Biochemist: The target is dTDP-3-amino-3,6-dideoxy-alpha-D-galactopyranose 3-N-acetyltransferase, from bacteria.

Target sequence: MKTIHPTSDVQSQNIGDGTVIWQFCVILKNAVIGKNCNINFNVFIENNVNIGNNVTIKPGVQIWDGITIEDNVFIGPNVTFTNDKHPVSQNKNFQLLETIVKSGASIGANSTILPGLIINENAIIGAGSVVTKDVPANENWLGNPARKK

Starting minibinder: SERMDSEEIRQLQQMYQDLVARAGDNPEHQALIDEVMEFIWDEGQGMSVDEAYKYMKEGFRYVAERIR

Predicted starting complex, target first:
Amino acid sequence: MKTIHPTSDVQSQNIGDGTVIWQFCVILKNAVIGKNCNINFNVFIENNVNIGNNVTIKPGVQIWDGITIEDNVFIGPNVTFTNDKHPVSQNKNFQLLETIVKSGASIGANSTILPGLIINENAIIGAGSVVTKDVPANENWLGNPARKK
Amino acid sequence: SERMDSEEIRQLQQMYQDLVARAGDNPEHQALIDEVMEFIWDEGQGMSVDEAYKYMKEGFRYVAERIR
């Protein structure tokens, strides 16, 4: 059984049992969300998004098209996934890039993740980081730009 | 009133972010935020948009008074 707060606009029917969706979320029709997730308030999830099981997404996060979040991932509040799918006046070489946050990874509050990166299994990104490169499995990265601790 | 405007949501998000920043690495303060969030979830299940907004603001203010 999934629980959706009545103030949220949840259009997707592909949401697993045990998932709870907090106040003021917007989840578009084609998003896929697994079981036992905690989608906290003010989270936006677009269409071409796959979220696994046991994922926690803290408030204020937007998950754009092309992002995959695997099982057991933690995404801290106000984490920003940048996505270059809307090439307004300053980007003539628009390219849709896919980002993958692999199983067990943890992204600290207020971190920024540049487009097209892979954050590998059990990686830990410290709060306030700007991640500019793929992060290897089991490593802890921090800073702007984020580097291995 | 059944649809919250973006400014009200932005205010809630900013209040939450301010609490998280004030708490920093203090585990007692982090726990208080967590307790209030759990309470907001448990008690908020039957609320309208306007009620949810006011209820969440009150909860965040309660924490702010205690982690200064």

Structural biologist: Every structure and binding outcome here comes from a prediction model, not from measurement.

Biochemist: What does the mutant D34E+W41F do? Both replacements are in the binder's second helix, where Asp34 has no steady partner and Trp41 lies against the target's Thr3, His5, Val20, Ile21 and Trp22.

Structural biologist: The pair is predicted to be helpful and becomes the template, the design that further replacements build on. Glu34 forms a salt bridge with target Lys58, probably thanks to its longer reach. The binder's Phe41 keeps the tryptophan's partners except Ile21. Since both change together, neither can take the credit yet.

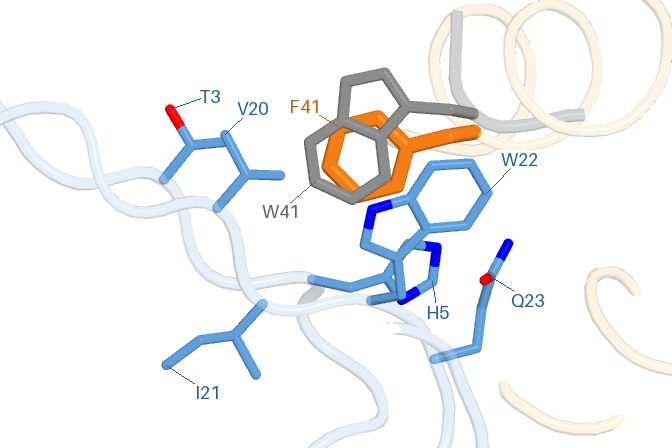
W41F beside target Thr3, His5, Val20, Ile21, Trp22 and Gln23, with the old side chain gray, the new one orange and target residues blue. Dashes in these pictures mark polar contacts in a single prediction; only those that persist from model to model count as bonds in the text.

Biochemist: In the first helix, Ile9 rests against target Asn42. What about I9N?

Structural biologist: It underperforms in silico, and the model cannot place the binder with confidence. Asparagine is polar and less inclined to form a helix, so it may weaken both the packing and the helix itself.

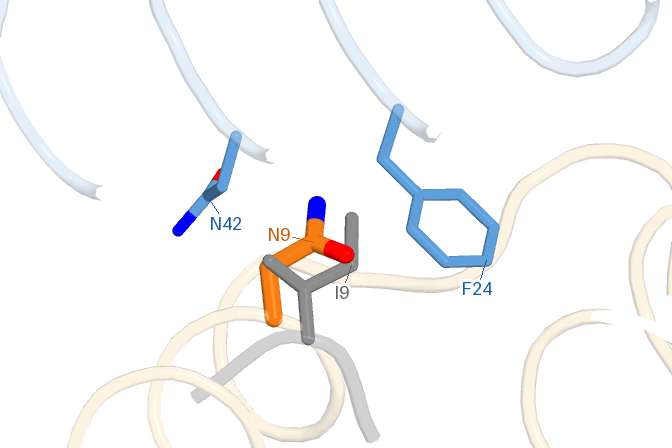
I9N with target Phe24 and Asn42.

Biochemist: Phe60, in the third helix, contacts the target's Phe41. How does F60E fare?

Structural biologist: It is predicted to be very harmful, and no reliable binding arrangement emerges. A carboxylate beside that aromatic ring would probably give up water without finding a compensating partner.

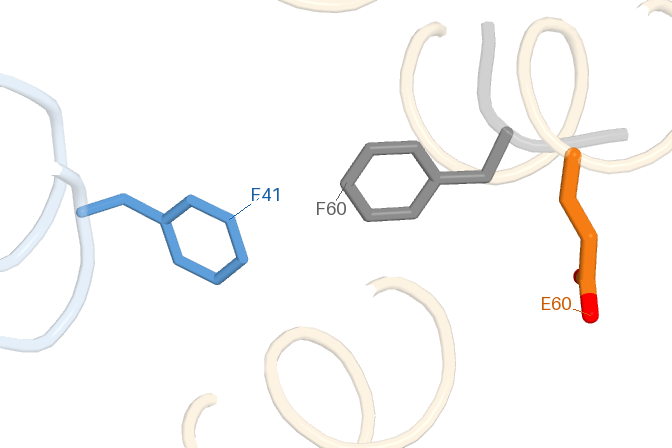
F60E, overlaid on the template's pose, with target Phe41.

Biochemist: The binder's own Phe41 sits against target Thr3, His5, Val20 and Trp22. What happens with F41I?

Structural biologist: That mutant underperforms in silico. Isoleucine retains only Trp22, and binder Val49 also loses touch with target Thr7. Being hydrophobic seems insufficient here: a short, branched side chain cannot span the patch as a flat ring does.

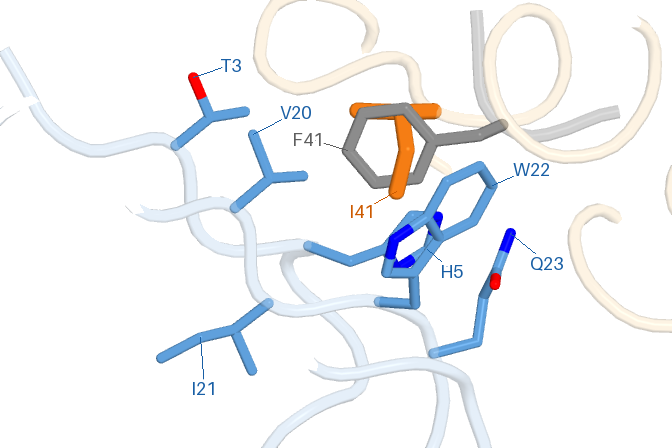
F41I amid target Thr3, His5, Val20, Ile21, Trp22 and Gln23.

Biochemist: And M37A? Met37, in the second helix, nestles against the target's Trp22 and Phe41.

Structural biologist: The replacement is predicted to be strongly harmful, leaving the binder's position uncertain. Methionine's long, flexible chain suits aromatic surfaces, and alanine's methyl group likely leaves a gap between these rings.

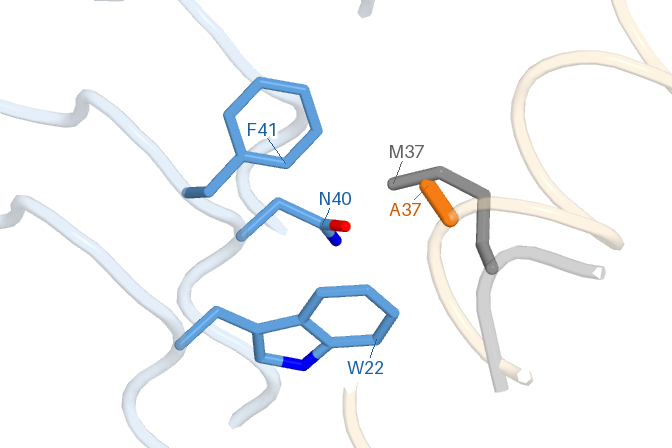
M37A near target Trp22, Asn40 and Phe41.

Biochemist: Tyr16, in the first helix, meets the target's Phe41, Pro59 and Pro77. Y16F removes its hydroxyl. Does that matter?

Structural biologist: It is predicted to be harmful. Phe16 keeps the same partners, while binder Gln17 shifts from target Asn78 to Pro77. The hydroxyl may suit the local surroundings, but it has no identified hydrogen bond, so the contacts leave the loss largely unexplained.

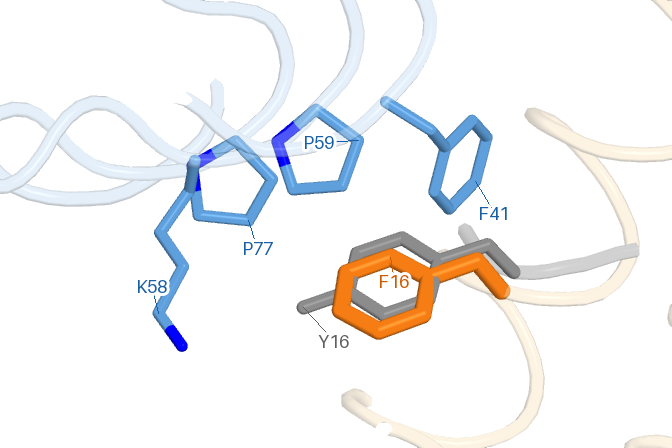
Y16F with target Phe41, Lys58, Pro59 and Pro77.

Biochemist: What of E34A, at the glutamate that pairs with target Lys58?

Structural biologist: In silico it underperforms the template, with no dependable pose. Alanine cannot form the salt bridge, which suggests that the charge pair helps position the binder.

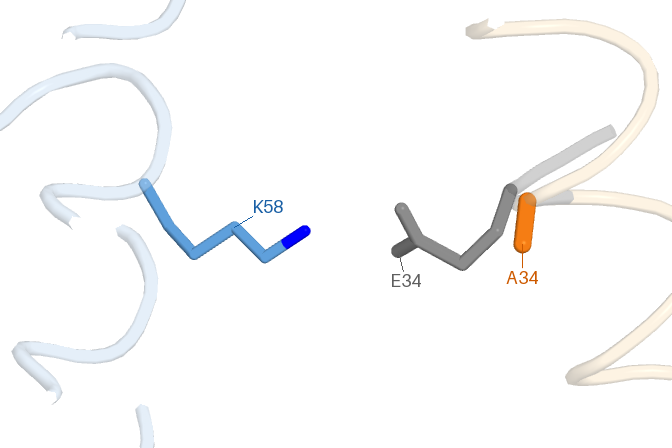
E34A opposite target Lys58.

Biochemist: Gln13, in the first helix, hydrogen-bonds to target Asn42 and the backbone of Pro59 and Gly60, and also leans on Pro59. How does Q13L do?

Structural biologist: Leucine there is predicted to be harmful. It packs against the target's Phe41, Pro59 and Gly60 but makes none of those hydrogen bonds. Nonpolar contact apparently cannot make up for leaving the target's polar groups without their partner.

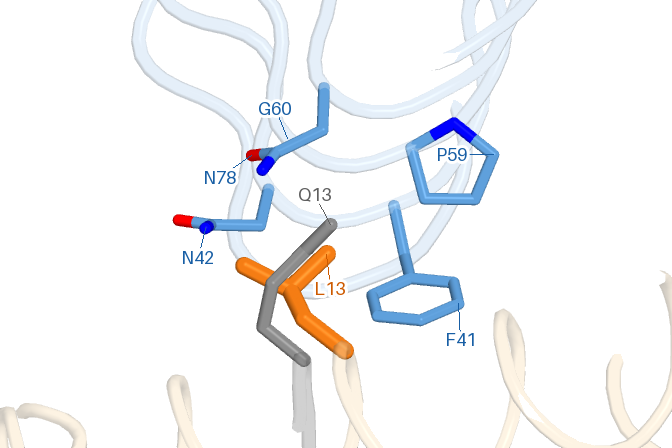
Q13L among target Phe41, Asn42, Pro59, Gly60 and Asn78.

Biochemist: Ile40, in the second helix, only grazes target Gln23. What comes of I40L?

Structural biologist: It outperforms the template in silico and takes its place. Leu40 also just brushes Gln23, so the contacts offer no explanation. Leucine generally favors helices more than isoleucine does, and the benefit may lie within the binder.

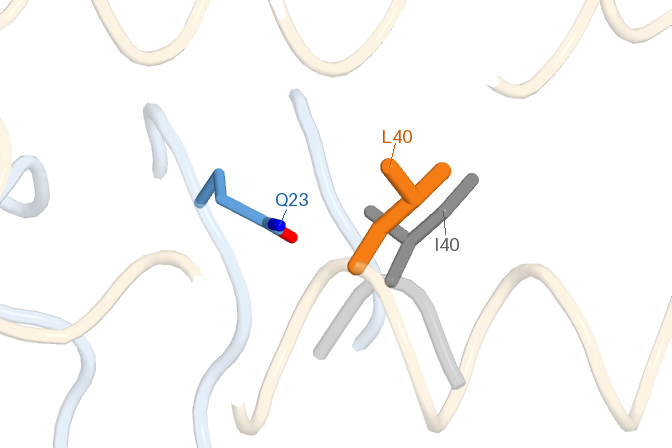
I40L next to target Gln23.

Biochemist: Consider F41Q+A52P. The binder's Phe41 covers target Thr3, His5, Val20 and Trp22, while Ala52, in the third helix, touches target Phe24.

Structural biologist: Together they underperform badly in silico, and the binder sits differently on the target. Gln41 keeps Trp22 and hydrogen-bonds to target Gln23 and Asn40, while Pro52 has no lasting contact. Losing the ring could be responsible, as could proline distorting the helix; this mutant cannot separate them.

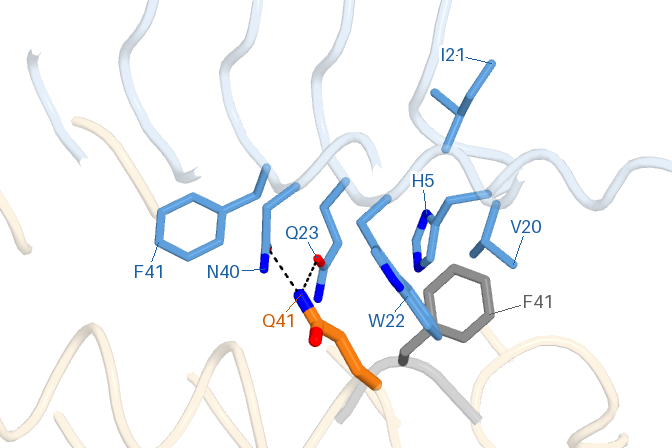
F41Q with target His5, Val20, Ile21, Trp22, Gln23, Asn40 and Phe41.

Biochemist: What about Q13M, at the glutamine that bonds to target Asn42 and the Pro59 and Gly60 backbone?

Structural biologist: It is predicted to be harmful. Met13 lies against the target's Phe41, Asn42, Pro59 and Gly60 without hydrogen bonding. As with leucine, filling the space seems a poor substitute for an amide that both donates and accepts hydrogen bonds.

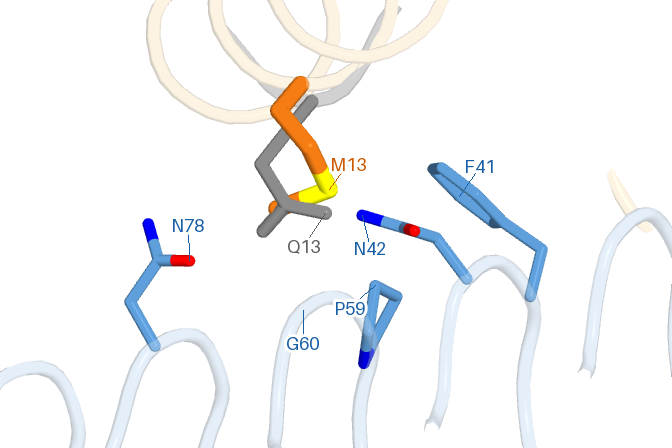
Q13M among target Phe41, Asn42, Pro59, Gly60 and Asn78.

Biochemist: F41W restores the starting residue where the binder's phenylalanine meets target Thr3, His5, Val20 and Trp22. What is the result?

Structural biologist: It underperforms in silico by a wide margin. Tryptophan keeps those partners and regains Ile21, so the contacts alone don't explain the drop; perhaps the larger ring fits awkwardly. With this position changed alone, phenylalanine looks like a contributor to the first mutant's gain.

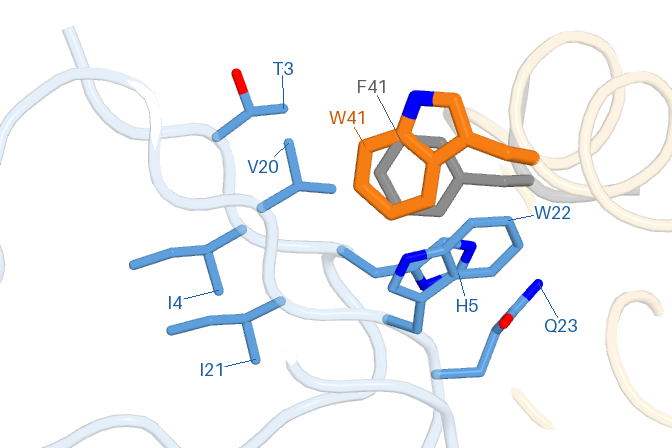
F41W amid target Thr3, Ile4, His5, Val20, Ile21, Trp22 and Gln23.

Biochemist: And Y16F+Y53A? Tyr16 rests on the target's Phe41, Pro59 and Pro77, and Tyr53, in the third helix, scarcely reaches target Phe24.

Structural biologist: The combination is predicted to be harmful. Phe16 holds the same partners, and Ala53 remains at the fringe of Phe24. Y16F alone was unfavorable on an earlier template and may account for this, leaving the effect of Y53A unclear.

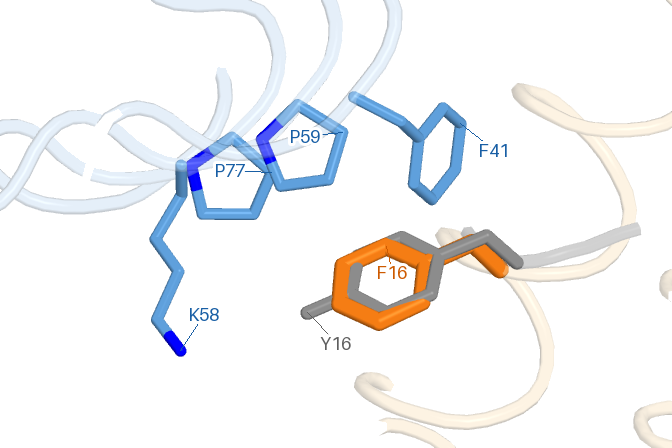
Y16F beside target Phe41, Lys58, Pro59 and Pro77.

Biochemist: Q13K puts a charged side chain where glutamine bonds to target Asn42 and the Pro59 and Gly60 backbone. How does it fare?

Structural biologist: It is predicted to be severely harmful, and the model settles on no convincing pose. Lysine can donate hydrogen bonds but cannot accept them, and its charge may be costly to bury. Like the nonpolar replacements, it seems unable to stand in for the neutral amide.

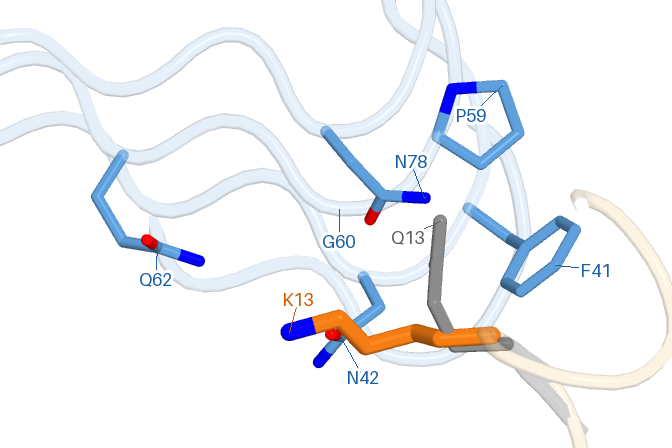
Q13K with target Phe41, Asn42, Pro59, Gly60, Gln62 and Asn78.

Biochemist: One helical turn along, Gln17 hydrogen-bonds to target Asn110. What does Q17M do?

Structural biologist: This one is predicted to be helpful, and it becomes the template. Met17 gives up that bond and packs against target Pro77 and Asn78, while binder Gln13 gains a hydrogen bond to Asn78. Nonpolar contact with the proline, together with the better-connected Gln13, plausibly outweighs the loss.

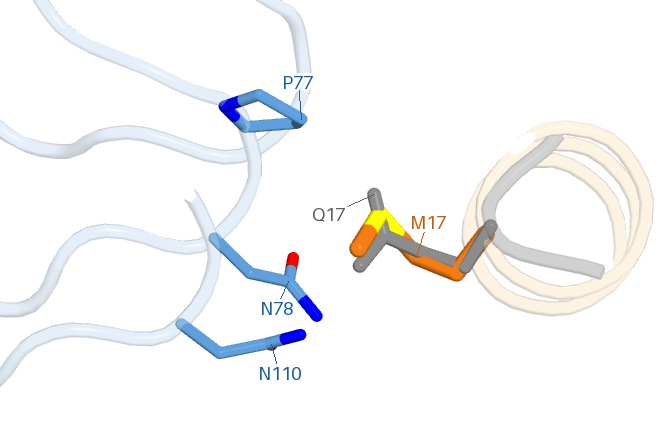
Q17M near target Pro77, Asn78 and Asn110.

Biochemist: What about F41H, at the binder ring that lies on target Thr3, His5, Val20 and Trp22?

Structural biologist: In silico it underperforms sharply. Histidine holds on to Val20 and Trp22 but loses Thr3 and His5. It is probably too small and polar, and given the tryptophan result, aromatic character alone seems insufficient. The site appears to suit phenylalanine's particular size and shape.

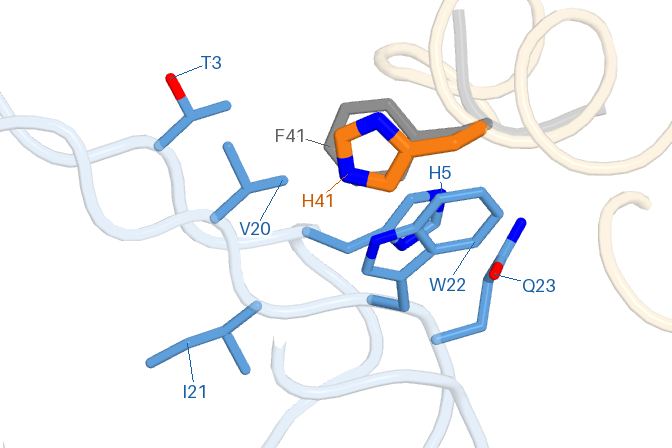
F41H amid target Thr3, His5, Val20, Ile21, Trp22 and Gln23.

Biochemist: Met4, in a loop near the binder's N-terminus, touches target Phe24. How does M4L do?

Structural biologist: It outperforms in silico and is adopted as the template. Leu4 touches the same ring, so no new partner explains the gain. Leucine is less flexible and may lose less freedom on settling against it.

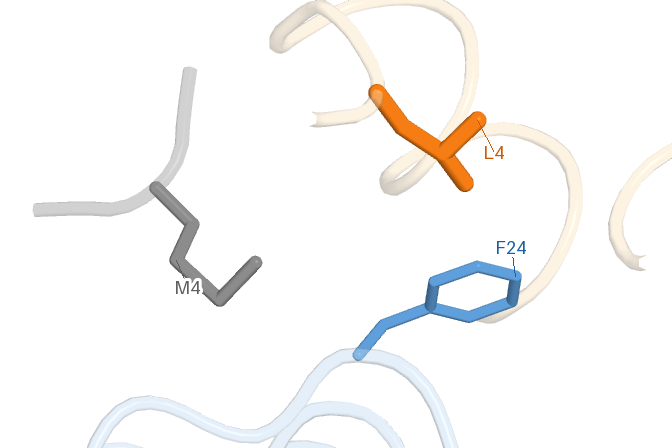
M4L with target Phe24, the old binder overlaid on the new pose.

Biochemist: Leu12, in the first helix, also contacts target Phe24. And L12I?

Structural biologist: It is predicted to be harmless, performing about the same, and the template keeps leucine. Ile12 still meets Phe24, which suggests that either shape supplies enough hydrophobic surface.

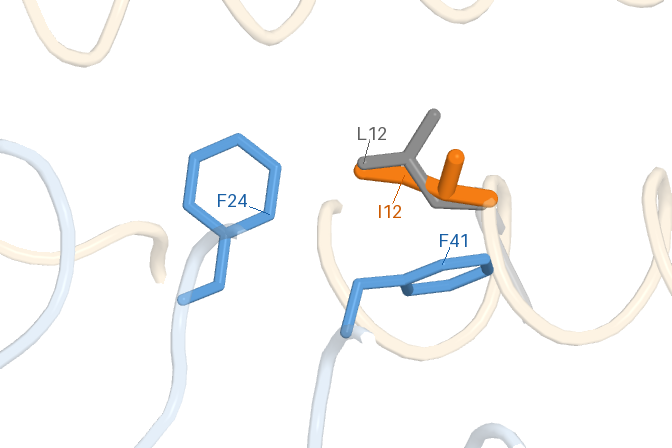
L12I with target Phe24 and Phe41.

Biochemist: Which design comes out best overall?

Structural biologist: The one carrying M4L+Q17M+D34E+I40L+W41F. It far outperforms the starting binder in silico, and its interface is modelled with confidence.

Final sequence: SERLDSEEIRQLQQMYMDLVARAGDNPEHQALIEEVMEFLFDEGQGMSVDEAYKYMKEGFRYVAERIR

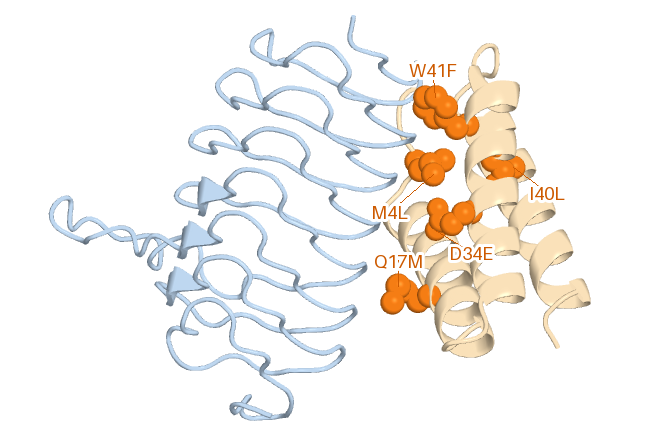
The whole final complex, with the target pale blue, the binder pale orange and side chains that differ from the start as orange spheres.

Biochemist: So what does this target want from a binder?

Structural biologist: The predictions favor nonpolar cover over the aromatic residues in its loops. The binder's Met37 lies on target Trp22 and Phe41, with binder Tyr16, Met56 and Phe60 also gathered around that phenylalanine. Target Phe24 takes the binder's Leu4, Ile9, Ala52, Met56 and either leucine or isoleucine at 12. Binder position 41 does best with phenylalanine across target Thr3, His5, Val20 and Trp22, and position 17 with methionine against target Pro77 and Asn78. Leucine is preferred at binder position 40, though it hardly meets the target.

They also favor well-placed polar groups: binder Gln13 bonding to target Asn42, Asn78 and the Pro59 and Gly60 backbone, and binder Glu34 pairing with target Lys58. In the final model, the binder's Arg3 also pairs with target Asp9 and its Gly44 backbone bonds to target His5, though neither is tested by replacement.

On the binder, the predictions argue against asparagine at 9, glutamate at 60, alanine at 34 or 37, phenylalanine for Tyr16, and leucine, methionine or lysine for Gln13. At 41, isoleucine, histidine and tryptophan all fall short, as does glutamine combined with proline at 52. A side chain's fit and chemistry appear to matter more than how many target residues it touches.